# Fitting a minibinder to an immunity protein 63 domain

The surface our binder covers is mostly helical, with loops joining in. It mixes nonpolar leucines with histidines and with the long, charged side chains of lysine and arginine. It belongs to an immunity protein 63 domain-containing protein from Bacteroidales, and the sequence here may be just one domain of that protein.

Target: MVPKKELSLIMETIEKIKEKYCFLLEEGYNIVECNCESIVYKQQNSSRVILNFMIDRDKLSLAISTEYILNNKEYGKYDKYYDFFYIVKMLEPKIAFENIHADMYSSYLKNNLIKIMELFNQKHEKRTIAHLQKIIKQYNKERWEE

Starting minibinder, 74 residues: QIPAEAFRPDGGYDFQILLDALQEAAENNPDAKQQIELVIEIIEEDAEENPAGREEAEADVEFARLLFGMILNQ

In silico complex, binder last:
Amino acid sequence: MVPKKELSLIMETIEKIKEKYCFLLEEGYNIVECNCESIVYKQQNSSRVILNFMIDRDKLSLAISTEYILNNKEYGKYDKYYDFFYIVKMLEPKIAFENIHADMYSSYLKNNLIKIMELFNQKHEKRTIAHLQKIIKQYNKERWEE
Amino acid sequence: QIPAEAFRPDGGYDFQILLDALQEAAENNPDAKQQIELVIEIIEEDAEENPAGREEAEADVEFARLLFGMILNQ
């Protein structure tokens, strides 16, 4: 059982995320899972895009998946969510990896949500995933060699 | 950016014309060159799997336009 003080801090963090990303409700996203470790948003009617906010102690990450990716048995457990860090790099190639920070994600997602949803639609999803996988390999290579 | 002559009279698509246009875009945009080259790799893989596929080529063109517009702030 989580201590009362730690639970209060986690709930405060959850409420900060809900406030910072409140524009998702205007775009038709609803919270479909919310617990001490994660908040999951799904769009009700038109997009298969799934937004997963993961809370790990004092760290927050945002990752994207789709219902197609999650239901596709050809993707392994660790190939189903793509950290928003890589999505920003894909769309802003001139920004160095070390300059991409989580505090920019809310504004970036808000300003680019429709385009991101188009990249993850059924028509383009395969190519977007292939591109993200190449970026992930590039990032891991650079970190290993530095 | 994508030339109309890439669409052949038989309804197919010449992936090499698309790839040449993307390579020129990569050389003209050094800040985005590495990411454009990743798109080229994806299209090359599609072309090998579907050498005369018009539907695949149209999807490749549309994907490149969407992503290239974002990358170059179009």
């Amino acid at each position: 059982m989580v201590p009362k003080k730690e639970l209060s801090l986690i709930m405060e963090t959850i409420e900060k995320i809900k406030e910072k990303y409140c524009f998702l409700l205007e775009e038709g996203y609803n919270i479909v899972e919310c617990n001490c470790e994660s908040i999951v948003y799904k769009q009700q009617n038109s997009s298969r895009v799934i937004l997963n906010f993961m809370i790990d102690r004092d760290k927050l990450s945002l990752a994207i998946s789709t219902e197609y990716i999650l239901n596709n048995k050809e993707y392994g457990k660790y190939d189903k969510y793509y950290d928003f860090f890589y999505i920003v790099k894909m769309l802003e190639p001139k920004i160095a990896f070390e300059n991409i920070h989580a505090d920019m994600y809310s504004s970036y997602l808000k300003n680019n949500l429709i385009k991101i949803m188009e990249l993850f639609n059924q028509k383009h999803e395969k190519r977007t995933i292939a591109h993200l996988q190449k970026i992930i390999k590039q990032y891991n290579k650079e970190r290993w060699e530095e | 950016q994508i030339p109309a002559e890439a669409f052949r009279p038989d309804g197919g698509y010449d992936f090499q014309i698309l790839l040449d246009a993307l390579q020129e875009a990569a050389e003209n945009n050094p800040d985005a060159k590495q990411q454009i080259e990743l798109v080229i790799e994806i299209i090359e893989e599609d072309a090998e799997e579907n050498p005369a596929g018009r539907e695949e080529a149209e999807a490749d063109v549309e994907f490149a336009r969407l992503l290239f517009g974002m990358i170059l702030n179009q």

Every structure and binding effect we discuss is computed, not measured.

At the start, the binder presents its second and third helices. From helix 2, L38 and I42 lie against the target's H131 and K134. From helix 3, F63, L66, L67 and M70 supply nonpolar contacts. Acidic binder residues around them pair with the target's K123, R127 and K134. Each variant is made from the best design so far and compared with it.

## 1. L67->D

We begin with L67->D in the binder's third helix, and computed binding goes down sharply. The leucine rests against the target's H131; with aspartate, the binder has no reliable placement. A likely reason is the cost of taking a charged group out of water where a nonpolar one used to fit. We keep the starting design.

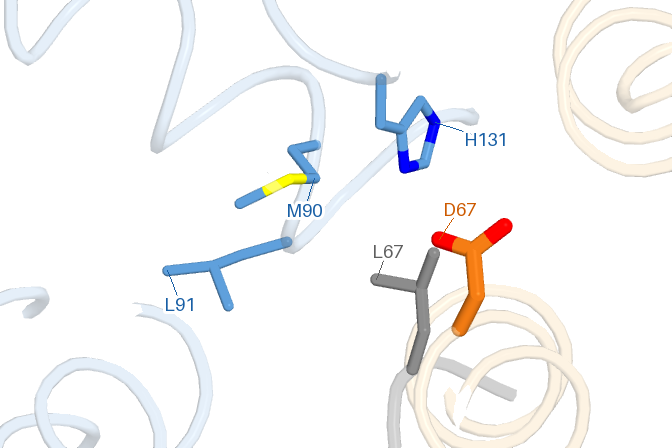
L67->D, with the old side chain in gray, the new one in orange, and target residues M90, L91 and H131 in blue. Only one of the repeated predictions is pictured each time, with dashes for its possible hydrogen bonds; the text counts only contacts that most of the models share.

## 2. A32->N + F63->Y

The pair A32->N + F63->Y is predicted to be harmful. On helix 2, A32 only grazes the target's P93, whereas F63 on helix 3 nestles among the target's L119, H124, R127 and T128. The variant's position on the target is uncertain. Tyrosine's extra hydroxyl may be hard to accommodate, but we cannot separate that from the effect of the asparagine. Neither substitution is kept.

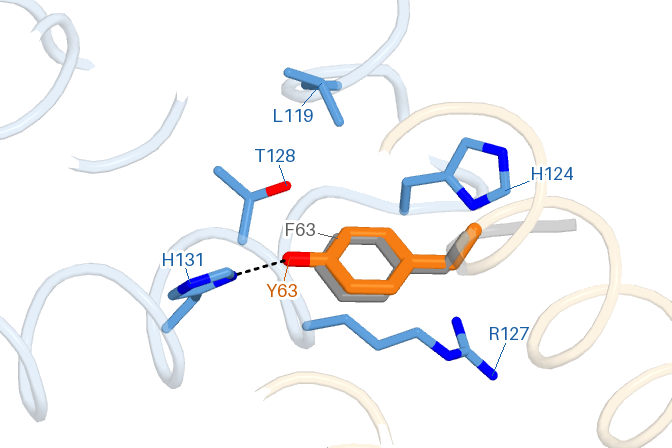
F63->Y among target residues L119, H124, R127, T128 and H131.

## 3. F63->V

With F63->V, we expect a much weaker binder. The phenylalanine ring reaches from the target's L119 to R127 and T128, and the valine variant yields no trustworthy bound structure. Valine is nonpolar too, so greasiness alone seems insufficient: this site probably needs the size and flat shape of the ring. F63 stays.

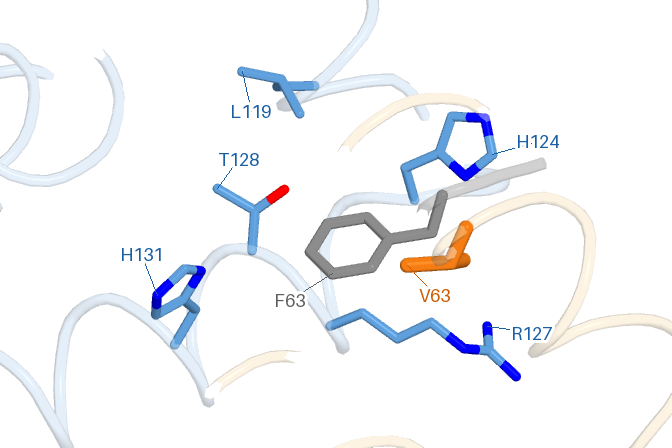
F63->V laid onto the earlier design's pose, near target residues L119, H124, R127 and T128.

## 4. L66->R

Next comes L66->R, predicted to be very harmful. This helix 3 leucine lies against the target's E118 and L119. You might imagine arginine pairing with that glutamate, but no dependable arrangement of the complex emerges. Losing the nonpolar fit against L119 plausibly outweighs any attraction between charges, and we retain leucine.

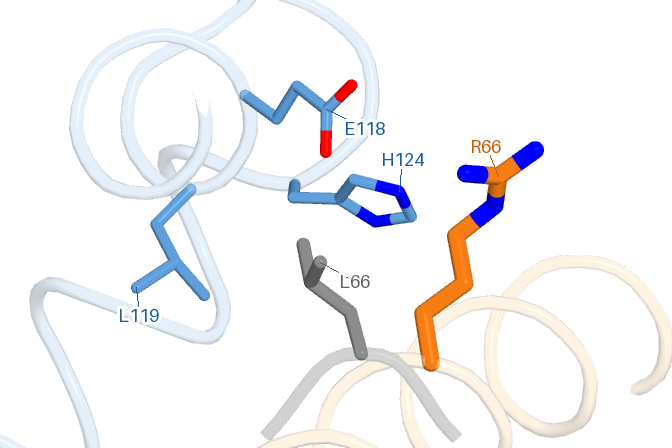
L66->R superimposed on the earlier pose, beside target residues E118, L119 and H124.

## 5. F63->N

Computed binding goes far down with F63->N. A small polar amide replaces the ring lodged between the target's L119, H124, R127 and T128, and the binder can no longer be placed with confidence. Asparagine would presumably leave space unfilled while bringing groups that need hydrogen-bond partners. The variant is dropped.

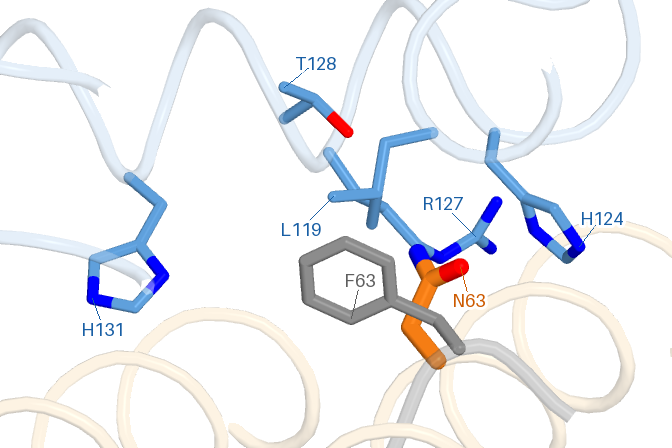
F63->N laid onto the earlier pose, with target residues L119, H124, R127 and T128.

## 6. D46->S

On helix 2, D46->S is predicted to be harmless, though no improvement. The aspartate forms a salt bridge with the target's R127, while serine makes no lasting contact. Elsewhere, the binder's E56 picks up a salt bridge to that same arginine, which may compensate, and F63 loses touch with the target's L119. We stay with the starting design.

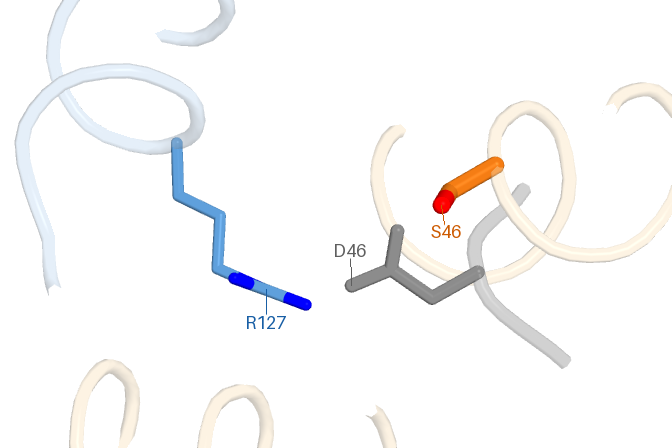
D46->S beside the target's R127.

## 7. F63->D

The F63->D variant is expected to be a far weaker binder. The target's R127 is among the ring's neighbours, yet offering it a negative charge produces no credible complex. An arginine has a hydrocarbon stem and a flat end group, both good partners for a ring, and aspartate probably cannot replace that kind of packing. We discard it.

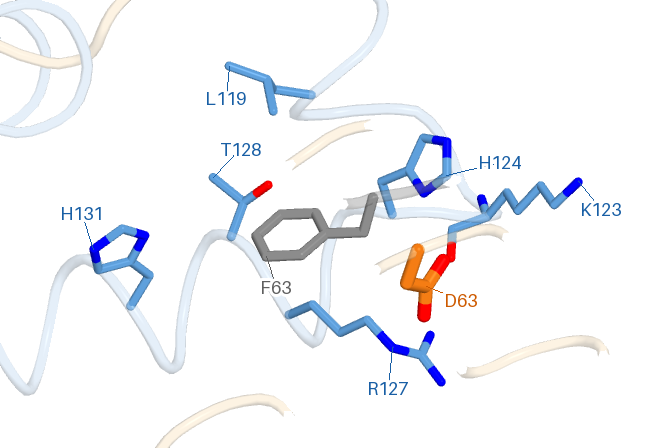
F63->D superimposed on the earlier pose, among target residues L119, K123, H124, R127 and T128.

## 8. P30->E

P30->E, in the loop before the binder's second helix, is predicted to be helpful. Neither proline nor glutamate holds a contact with the target. Farther away, the binder's E41 settles against the target's K134, while Q34 loses its hydrogen bond to the target's Q138 and F63 its contact with L119. These small shifts do not explain the gain; loop flexibility or added negative charge near a lysine-rich surface might. We carry E30 forward.

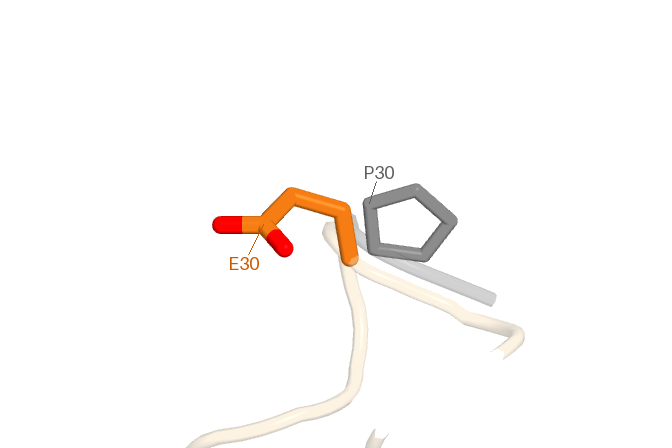
P30->E, with no target residue near enough to draw.

## 9. M70->P

With M70->P, near the end of helix 3, computed binding goes up a great deal. Methionine lies against the target's L91, K115 and L119, and proline gives up all of that. Meanwhile, the binder's N29 and Q34 gain hydrogen bonds to the target's K94 and Q138 respectively, and A32 closes onto the target's P93. The binder's Q35 leaves the target's H131, and E41 no longer leans on K134.

Proline disrupts helices, so it may reshape this end and let the binder seat differently. That is an inference, since the new residue has no sustained contact of its own. The best design so far now carries E30 and P70.

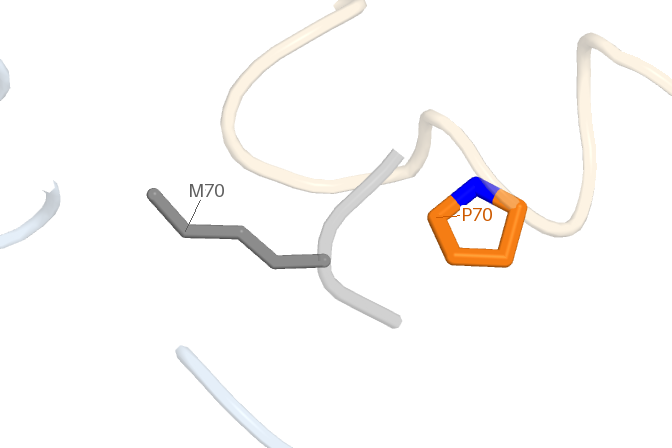
M70->P, with the old binder laid onto the new pose and no target residue close enough to draw.

## 10. F63->K

Now F63->K, which is predicted to be severely harmful. In the current design, the ring still sits among the target's L119, H124, R127 and T128; with lysine, the bound arrangement is unresolved. Lysine has length but lacks the broad face, and it would put a positive charge next to the target's arginine. Either could account for the loss, and we keep phenylalanine.

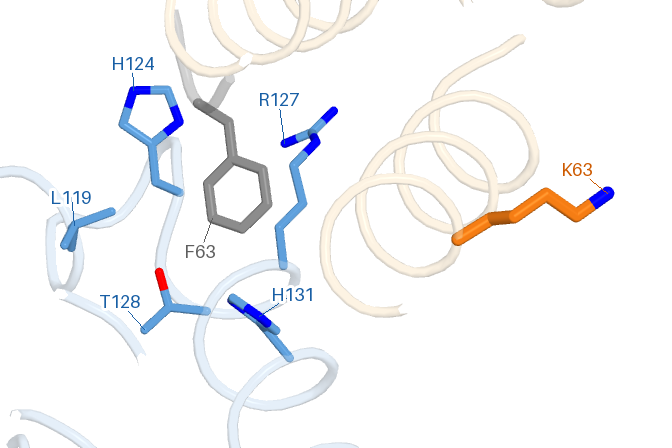
F63->K laid onto the earlier pose, near target residues L119, H124, R127 and T128.

## 11. L67->S

Computed binding goes down with L67->S. By this stage, the leucine on helix 3 rests against the target's M90 and L119, both nonpolar. Serine only brushes these and H131. The simplest reading is that it is too short and polar to cover this patch, and it is not carried forward.

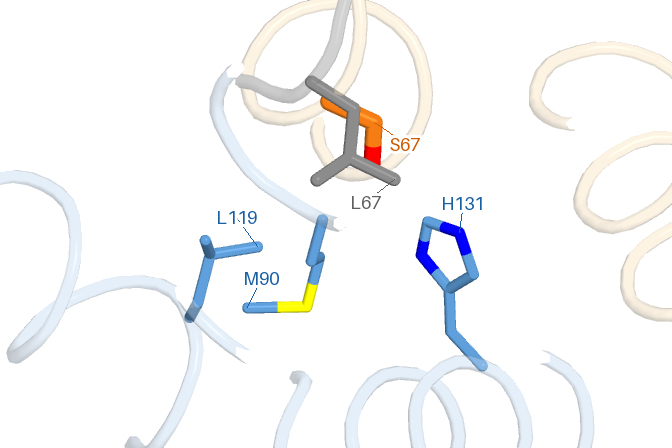
L67->S with target residues M90, L119 and H131.

## 12. F63->N

We meet F63->N again, now alongside E30 and P70, and the result is expected to be a much weaker binder. Without the ring against the target's L119, H124, R127 and T128, there is once more no reliable placement. The gains elsewhere evidently do not make this packing dispensable, so F63 remains.

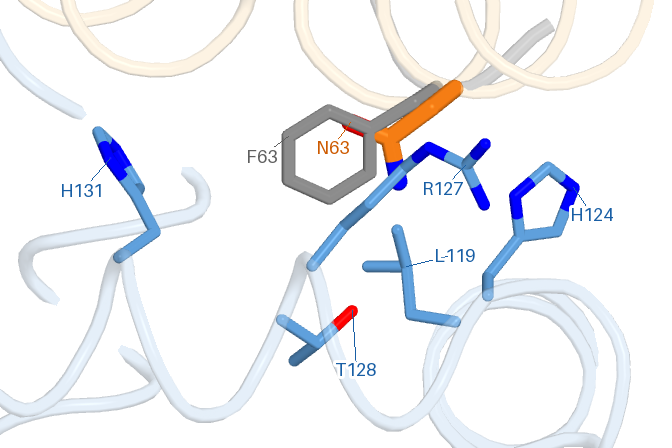
F63->N among target residues L119, H124, R127, T128 and H131.

## 13. L66->I + L67->P

Together, L66->I + L67->P send computed binding steeply down. L66 touches the target's E118 and L119 and makes a backbone hydrogen bond with K115, while L67 covers the target's M90 and L119. The variant has no well-defined position on the target. Proline, here deeper into helix 3 than position 70, may distort it, and isoleucine branches closer to the backbone than leucine. We cannot apportion the blame, and both leucines stay.

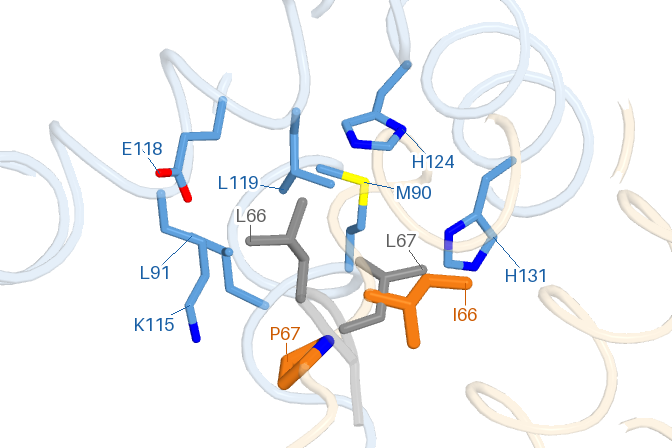
L66->I + L67->P laid onto the earlier pose, with target residues including M90, K115, E118 and L119.

## 14. V39->H + E45->Y

On helix 2, V39->H + E45->Y is predicted to be harmful. V39 sits against the target's H131 and E45 just reaches its K134, but neither replacement keeps a stable contact. The binder shifts: L19, D20 and Q23 of helix 1 engage the target's H131 and K134, while D31, A32 and Q34 let go of the target's K94, P93 and Q138. The bulkier side chains may disfavor the earlier seating, though neither is tested alone. We set the pair aside.

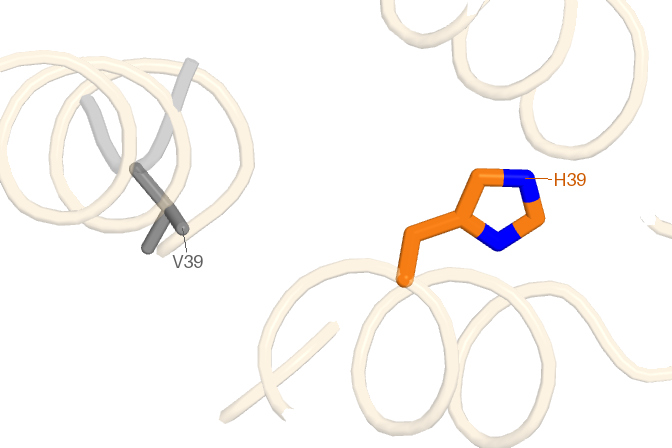
V39->H, with the old binder laid onto the new pose and no target residue within drawing range.

## 15. Q35->E

Q35->E gives what we expect to be a weaker binder. This helix 2 glutamine lies against the target's K89 and P93 and hydrogen-bonds to its Q138. Glutamate does the same, so the contacts do not explain the drop. Perhaps a charged group pays more for leaving water here than a neutral amide does. Glutamine is retained.

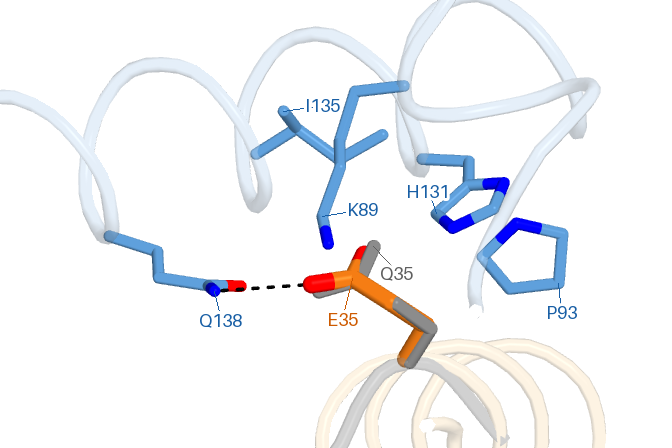
Q35->E near target residues K89, P93, H131, I135 and Q138.

## 16. L38->N

With L38->N, computed binding holds about level. The helix 2 leucine touches the target's H131, K134 and I135, whereas asparagine keeps only K134. The binder's L67 gains contact with H131, possibly offsetting the loss, and Q34 gives up its hydrogen bond to the target's Q138. This leucine appears more replaceable than those on helix 3, but the best design so far is unchanged.

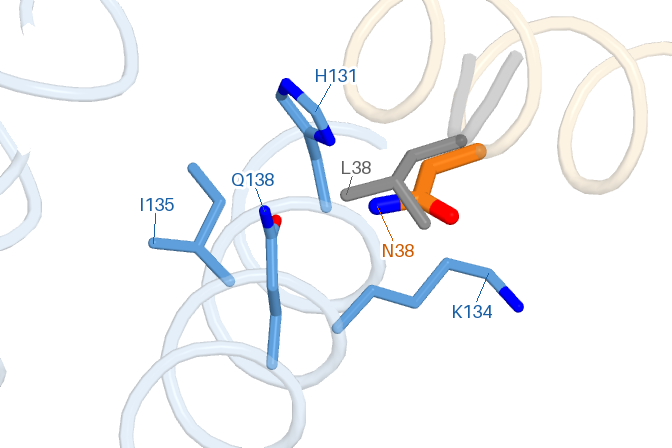
L38->N beside target residues H131, K134, I135 and Q138.

## 17. E45->K + D60->E

The combination E45->K + D60->E is predicted to be helpful. Locally, we see only losses. On helix 2, position 45 goes from grazing the target's K134 to no persistent contact. On helix 3, the salt bridge from D60 to the target's R127 fades to a light touch with glutamate.

The binder as a whole shifts, however. On helix 1, F15 now lies against the target's R127, and Q16 hydrogen-bonds to its H131 and leans on its K134. The binder's D31, A32 and Q34 release the target's K94, P93 and Q138. The gain probably comes from this new seating, though we cannot say which substitution brings it about. Both are carried forward.

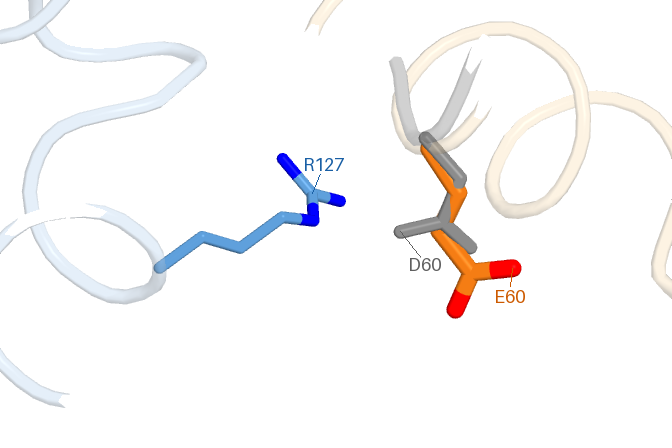
D60->E beside the target's R127.

## 18. L67->I

L67->I is predicted to be harmless, with no clear benefit. In the shifted arrangement, leucine touches the target's M90. Isoleucine keeps that contact and adds the target's L119, while the binder's N29 loses its hydrogen bond to the target's K94. Set beside aspartate and serine, this suggests that nonpolar bulk matters more here than exact branching. We keep leucine.

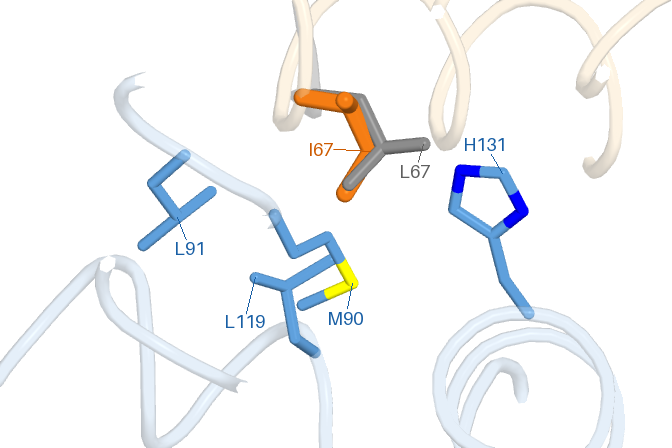
L67->I with target residues M90, L91, L119 and H131.

## What this target wants from a binder

The best design overall is variant 17, carrying P30->E + E45->K + D60->E + M70->P. It is expected to be a far stronger binder than the start, and its interface is modelled with confidence.

Final sequence: QIPAEAFRPDGGYDFQILLDALQEAAENNEDAKQQIELVIEIIEKDAEENPAGREEAEAEVEFARLLFGPILNQ

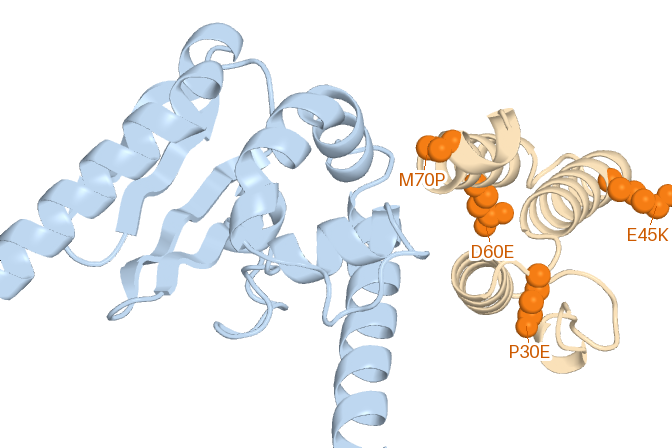
The whole final complex, with the target in pale blue, the binder in pale orange, and side chains that differ from the start as orange spheres.

Above all, the predictions favor a nonpolar anchor on helix 3. That means phenylalanine at 63 against the target's L119, H124, R127 and T128, leucine at 66 against its E118 and L119, and leucine or isoleucine at 67 against its M90.

Around that anchor, they favor a seating in which helix 1 takes over from helix 2. The binder's nonpolar F15, L19 and A26 meet the target's R127, H131 and P93. Its amides supply hydrogen bonds, Q16 and Q23 to the target's H131 and the loop residue N29 to K94. Its acidic D20, E56 and E62 pair with the target's K134, R127 and K123, and E27 hydrogen-bonds to the target's Q138. These supporting roles come from the modelled structure and are untested by substitution.

None of the retained substitutions makes a substantial contact itself, so the predicted gains appear to be indirect. The predictions therefore favor exploring positions outside the anchor, while avoiding small or charged side chains at 63, arginine at 66, and small polar or acidic residues, and probably proline, at 67.